Editing a Helical Minibinder Against Vibrio CheW

The starting design was a helical minibinder of 94 residues, modelled with its third and fourth helices lying against a surface made largely of strands. That surface belonged to the purine-binding chemotaxis protein CheW from Vibrio. Every structure and binding outcome described here was computed, not measured.

The target sequence was: MKLSGLRIEPTDKSTVVESEKYLEFKVDGKLFAYNINKVAEIMEFPEIESIPLSPEFLLGAINLRGNVIPIIDLAICLNRESNPVTAKTCVVISDVDYQGTVYKIGNKVDIVTRVMDIETGQIDQAPDLAGQLDHRVLVGVAKLDNRLLSILNVDKLMTYAQLAWLKESQFSDEQHLAQ

The starting binder sequence was: QKRRREKVEELLKEAAKKLQNGDDDDFDEVFEEYFEYFQEEFGEGEDDEDIKDLFRLFLRQLFIYLKNSGDDSEIKIIFDDLIKNFFFLLELLQ

On the binder's third helix, Asp50 and Asp53 rested against target Val115, Asp53 formed a salt bridge with target Lys21, and Gln61 hydrogen-bonded to the backbone of target Ala40. Binder Tyr65, Ile77, Ile78 and Asp81 gathered around target Arg65. Farther along the fourth helix, Leu82, Asn85, Phe88 and Leu89 followed the target strand from Glu41 to Glu44, and Leu92 met target Lys88. Each mutant was compared with the template, meaning the best design up to that point.

The edit E44V pushed predicted binding upward. Binder position 44 lay in a loop, and neither glutamate nor valine made steady contact with the target, so the contacts did not explain the gain. This mutant became the template.

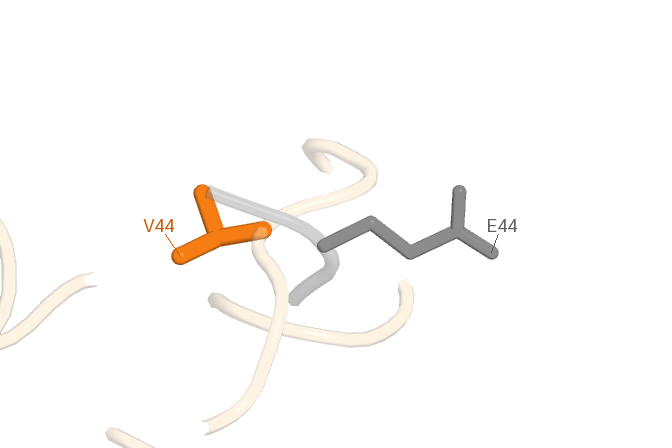
The E44V edit, with the old side chain in gray and the new in orange; target residues, blue in the close-ups, are too distant to appear here. Dashes in these pictures mark polar contacts in a single prediction; the text goes by what most predictions agree on, which may be fewer bonds.

With R56K, Q61K and D81T together, predicted binding suffered greatly, and the mutant could not be placed reliably on the target. In the template, binder Arg56 had sat against the like-charged target Lys21, Gln61 had bonded to the backbone of target Ala40, and Asp81 had paired with target Arg65. Losing those polar links was a plausible cause, but no single edit could be blamed.

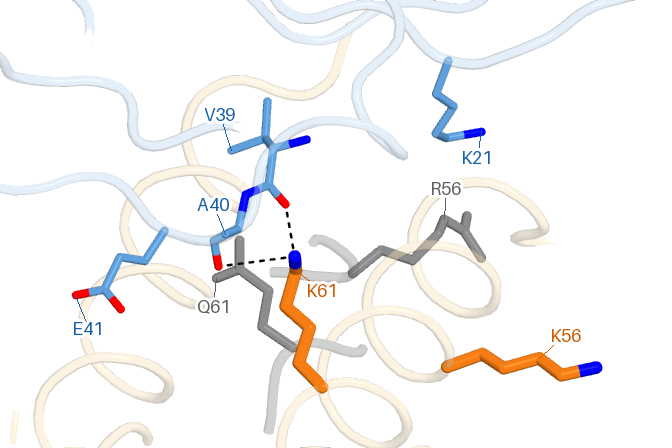
The Q61K and R56K edits, with target Lys21, Val39, Ala40 and Glu41.

L92R gave what was probably a much worse binder, again without a dependable modelled position. Binder Leu92, on the fourth helix, had lain against target Lys88. A lysine offers a hydrocarbon stem for such contact but ends in a positive charge, which may have repelled the incoming arginine.

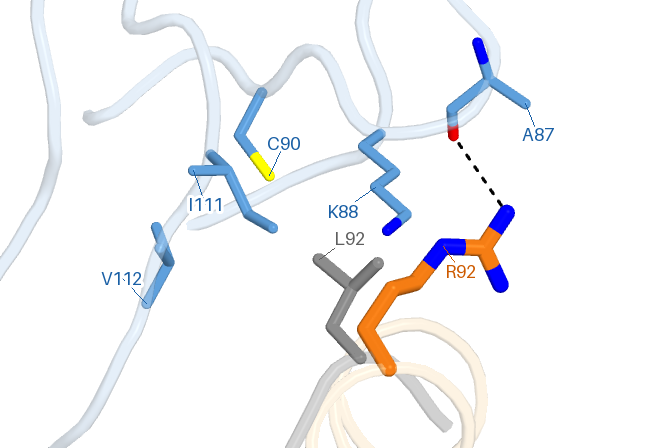
The L92R edit, with target Ala87, Lys88, Cys90, Ile111 and Val112.

For Q61Y, predicted affinity declined from that of the template. The binder's tyrosine lay against target Ala40 and Glu41 but lacked the glutamine's hydrogen bond to the Ala40 backbone. Contact with a ring apparently could not replace a well-placed amide at this strand.

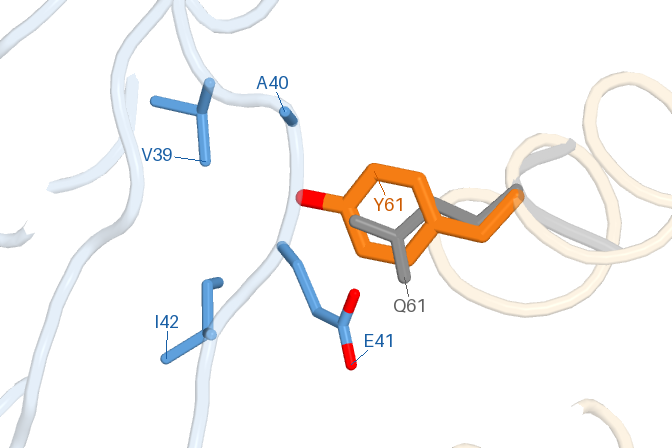
The Q61Y edit, with target Val39, Ala40, Glu41 and Ile42.

L89I moved predicted binding downward. Both side chains touched target Ile42 from the binder's fourth helix, so the contacts offered no clear reason. Isoleucine branches closer to the backbone than leucine and is somewhat less favorable in helices, which may have mattered.

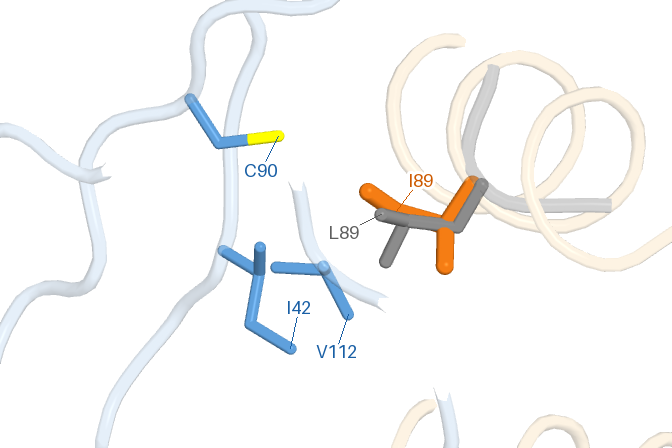
The L89I edit, with target Ile42, Cys90 and Val112.

In the case of F88Y, modelled binding weakened. Binder Phe88 had nestled against target Met43, Glu44 and Cys90. Tyrosine kept Glu44 and Cys90 and hydrogen-bonded to the backbone of target Ala87, while binder Gln61 gained contact with target Ala40, but the Met43 contact disappeared. The hydroxyl may have drawn the ring away from a more valuable nonpolar partner.

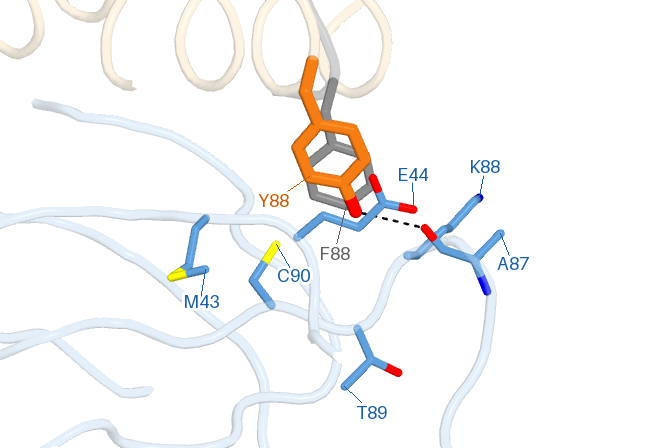
The F88Y edit, with target Met43, Glu44, Ala87, Lys88, Thr89 and Cys90.

The D81I mutant was likely a far poorer binder, and its placement on the target was uncertain. Isoleucine could not reproduce the salt bridge between binder Asp81 and target Arg65. This edit stood alone, and it suggested that the position needed its negative charge, consistent with the earlier mutant containing D81T.

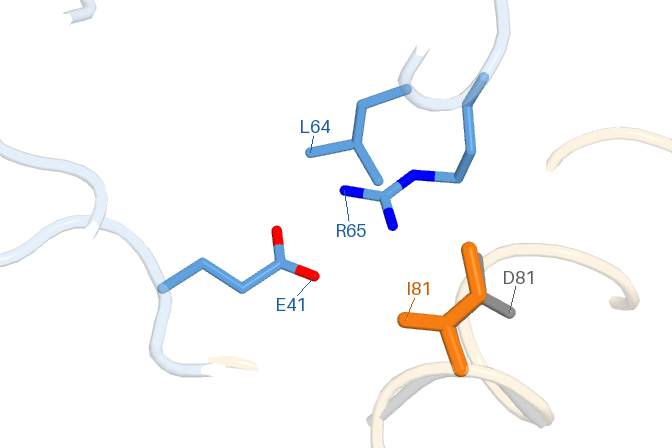
The D81I edit, laid onto the earlier design's pose, with target Glu41, Leu64 and Arg65.

The affinity predicted for L57I fell below the template's. Leu57, on the binder's third helix, had touched target Ile36. Isoleucine kept that contact and reached target Val115, and binder Leu92 picked up target Ile111. The added contacts did not account for a decline; as at position 89, branching near the backbone may have suited the helix poorly.

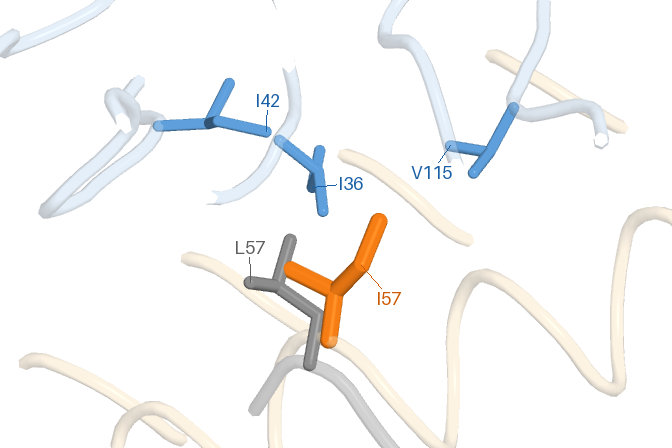
The L57I edit, with target Ile36, Ile42 and Val115.

Q61L drove predicted binding sharply downward and left no trustworthy model of the complex. Leucine is close to glutamine in size, but its side chain cannot hydrogen-bond to the backbone of target Ala40. Together with the tyrosine result, this pointed to the amide as the useful feature of binder Gln61.

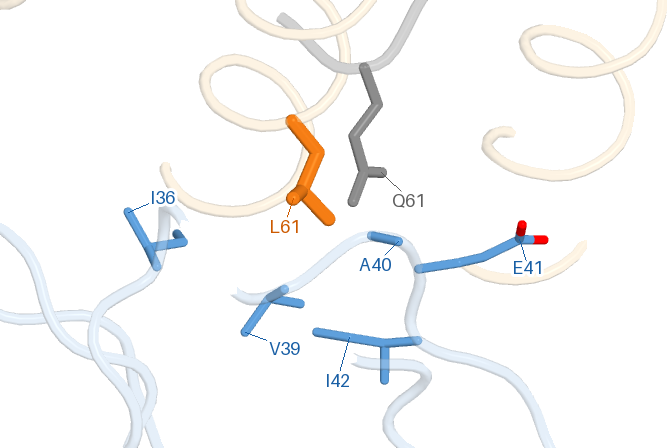
The Q61L edit, with target Ile36, Val39, Ala40, Glu41 and Ile42.

With D53G, predicted binding improved. Binder Asp53 had paired with target Lys21 and touched Val115, but it also sat near the negative target Asp117. Glycine only grazed Lys21 and Val115. Binder Glu49 now formed a salt bridge with target Arg114, touched Met116 and bonded to the Asp117 backbone, while binder Tyr65 lost its hydrogen bond to target Arg65. Removing the side chain may have relieved repulsion and let the helix settle against this strand. The mutant became the template.

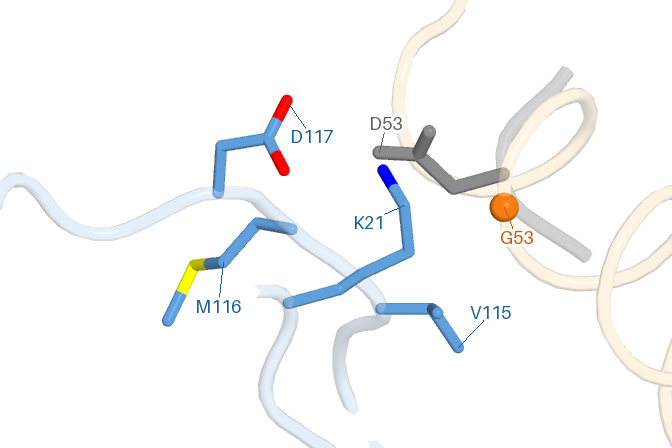
The D53G edit, with target Lys21, Val115, Met116 and Asp117.

Combining G53A, L82H and L92M probably made a much weaker binder. Alanine made fuller contact with target Lys21 and Val115, histidine only brushed target Glu41 and Arg65 where leucine had rested on Glu41, and methionine extended beyond target Lys88 to Cys90, Ile111 and Val112. Binder Glu49 lost its newly gained contacts. Renewed bulk at position 53 might have displaced the helix, but the three effects could not be separated.

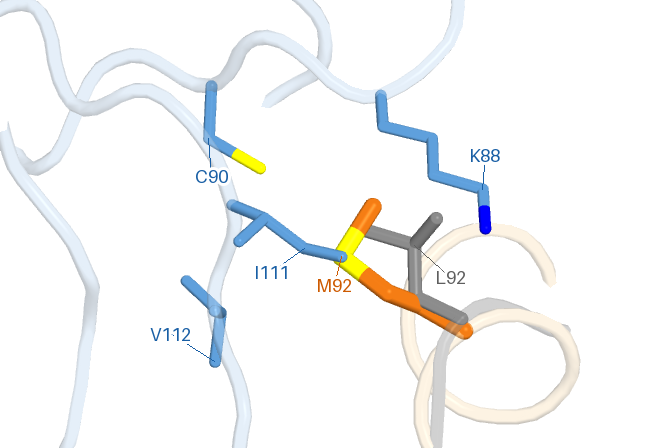
The L92M edit, with target Lys88, Cys90, Ile111 and Val112.

For L57F, predicted affinity showed no real departure from the template. Binder Leu57 by now touched target Ile36 and Ile42, and phenylalanine added Val39. This hydrophobic patch seemed to have room for a ring without rewarding it, and the template kept leucine.

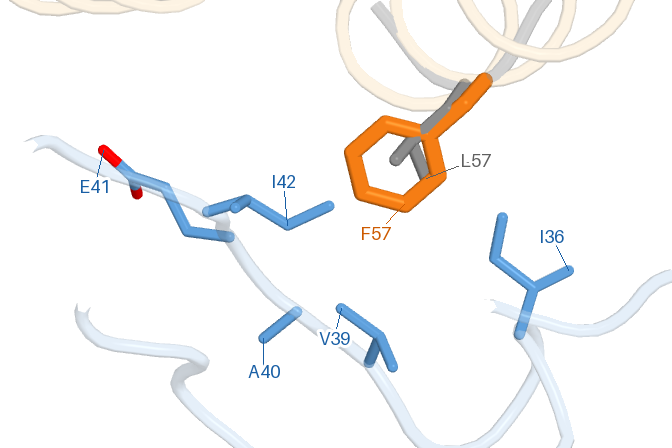
The L57F edit, with target Ile36, Val39, Ala40, Glu41 and Ile42.

I77Q left predicted binding about where it was. Glutamine lay against target Arg65, as isoleucine had, suggesting that this position on the binder's fourth helix did not require a hydrophobic residue. The edit was not carried forward.

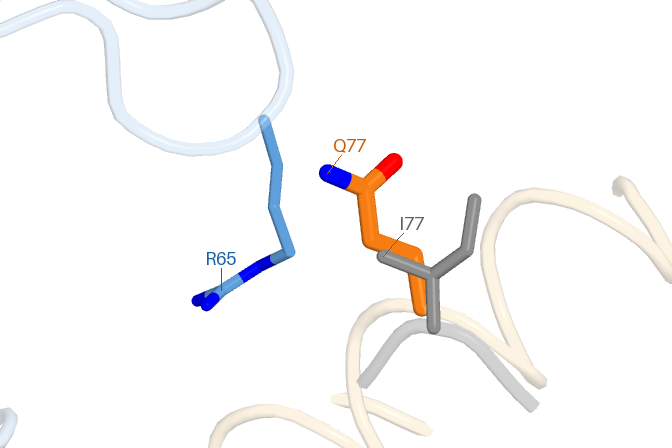
The I77Q edit, with target Arg65.

As for F63Y, modelled binding was essentially unaffected. Neither ring made steady contact with the target from this position on the binder's third helix. Binder Tyr65 regained its hydrogen bond to target Arg65 without evident benefit, and the template stayed as it was.

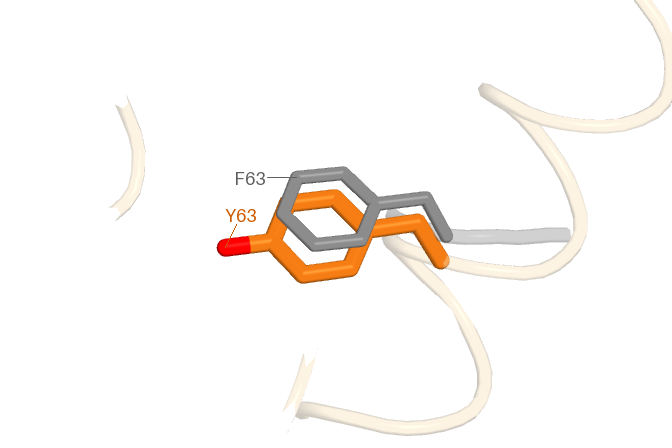
The F63Y edit, with no target residue near enough to be drawn.

A16K, R56E and L57F together gave what was probably a better binder. Position 16, on the first helix, had no steady target contact before or after. Glu56, like the arginine it replaced, only skimmed target Lys21, and Phe57 again added target Val39 to Ile36 and Ile42. Binder Tyr65 recovered its bond to target Arg65, while binder Asn85 lost one to target Glu41. Since L57F alone had been neutral, the gain likely involved the other edits, perhaps the charge reversal near Lys21, though neither was tested alone. All three entered the template.

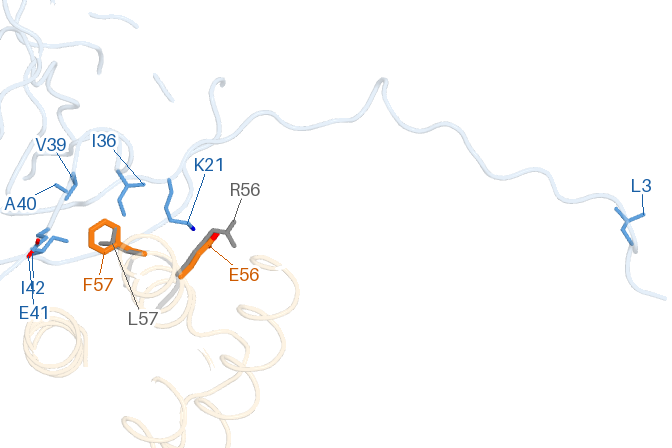
The L57F and R56E edits, with target Leu3, Lys21, Ile36, Val39, Ala40, Glu41 and Ile42.

For G53E, I77Q and L82F together, predicted affinity dropped far below the template's. Glu53 restored the salt bridge to target Lys21 along with the unfavorable nearness to target Asp117. Gln77 and Phe82 lost steady contact with target Arg65 and Glu41, respectively, although binder Tyr65 now leaned on Arg65. Binder Glu49 moved away from target Asp117, and binder Asp50 lost its packing against target Arg114 and its bond to the Val115 backbone. I77Q had been neutral in an earlier template, so suspicion fell on the other two edits, without distinguishing between them.

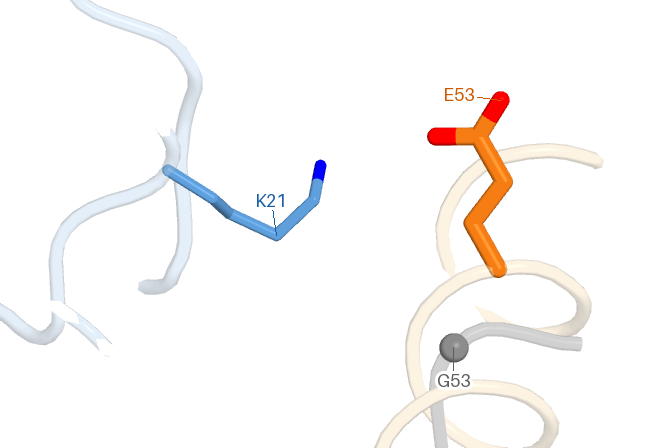
The G53E edit, with the old binder laid onto the new pose and target Lys21 shown.

D50Q sent predicted binding steeply downward. Binder Asp50 had formed a salt bridge with target Arg114 and a hydrogen bond to the Val115 backbone. Glutamine still touched Arg114 but lost the charge pairing and bonded to the backbone of target Thr113 instead. Although binder Glu49 no longer sat near the like-charged target Asp117, the short, charged aspartate appeared to matter more.

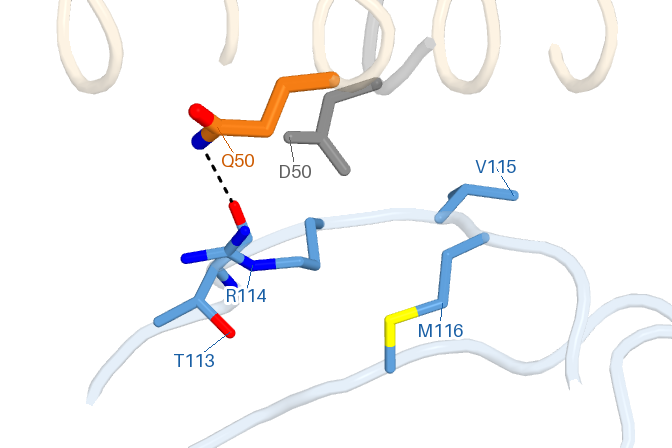
The D50Q edit, with target Thr113, Arg114, Val115 and Met116.

The best design overall therefore carried A16K, E44V, D53G, R56E and L57F. It was predicted to bind far better than the starting design, and its interface was modelled with confidence.

The final binder sequence was: QKRRREKVEELLKEAKKKLQNGDDDDFDEVFEEYFEYFQEEFGVGEDDEDIKGLFEFFLRQLFIYLKNSGDDSEIKIIFDDLIKNFFFLLELLQ

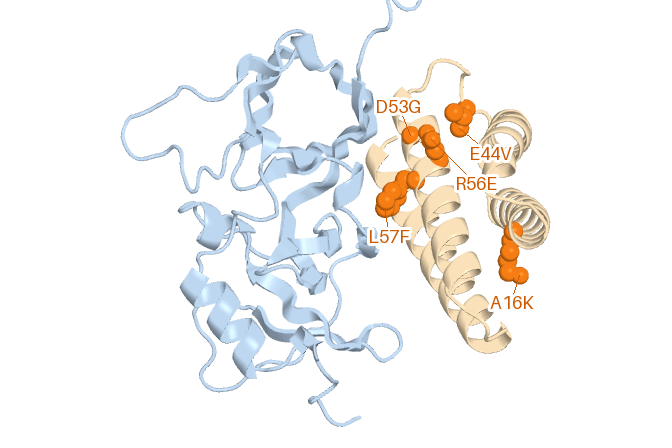
The final complex, with the target in pale blue, the binder in pale orange and the side chains that differ from the start as orange spheres.

Against this face of CheW, the predictions favored three polar anchors on the binder: Asp50 for target Arg114 and the Val115 backbone, Gln61 for the backbone of target Ala40, and Asp81 for target Arg65. Between and beyond these, they favored hydrophobic side chains of suitable shape: leucine or phenylalanine at 57 over target Ile36 and Ile42, Phe88 against target Met43 and Cys90, Leu89 against target Ile42 and Val112, and Leu92 beside target Lys88. Glycine was preferred at binder position 53, near target Val115 and Asp117, while position 77 tolerated glutamine.

The predictions argued against neutralizing either anchoring aspartate, replacing the amide at 61, or introducing isoleucine at 57 or 89, tyrosine at 88 or arginine at 92. Restoring a side chain at 53 and replacing Leu82 also looked unfavorable, though both were tested only alongside other edits.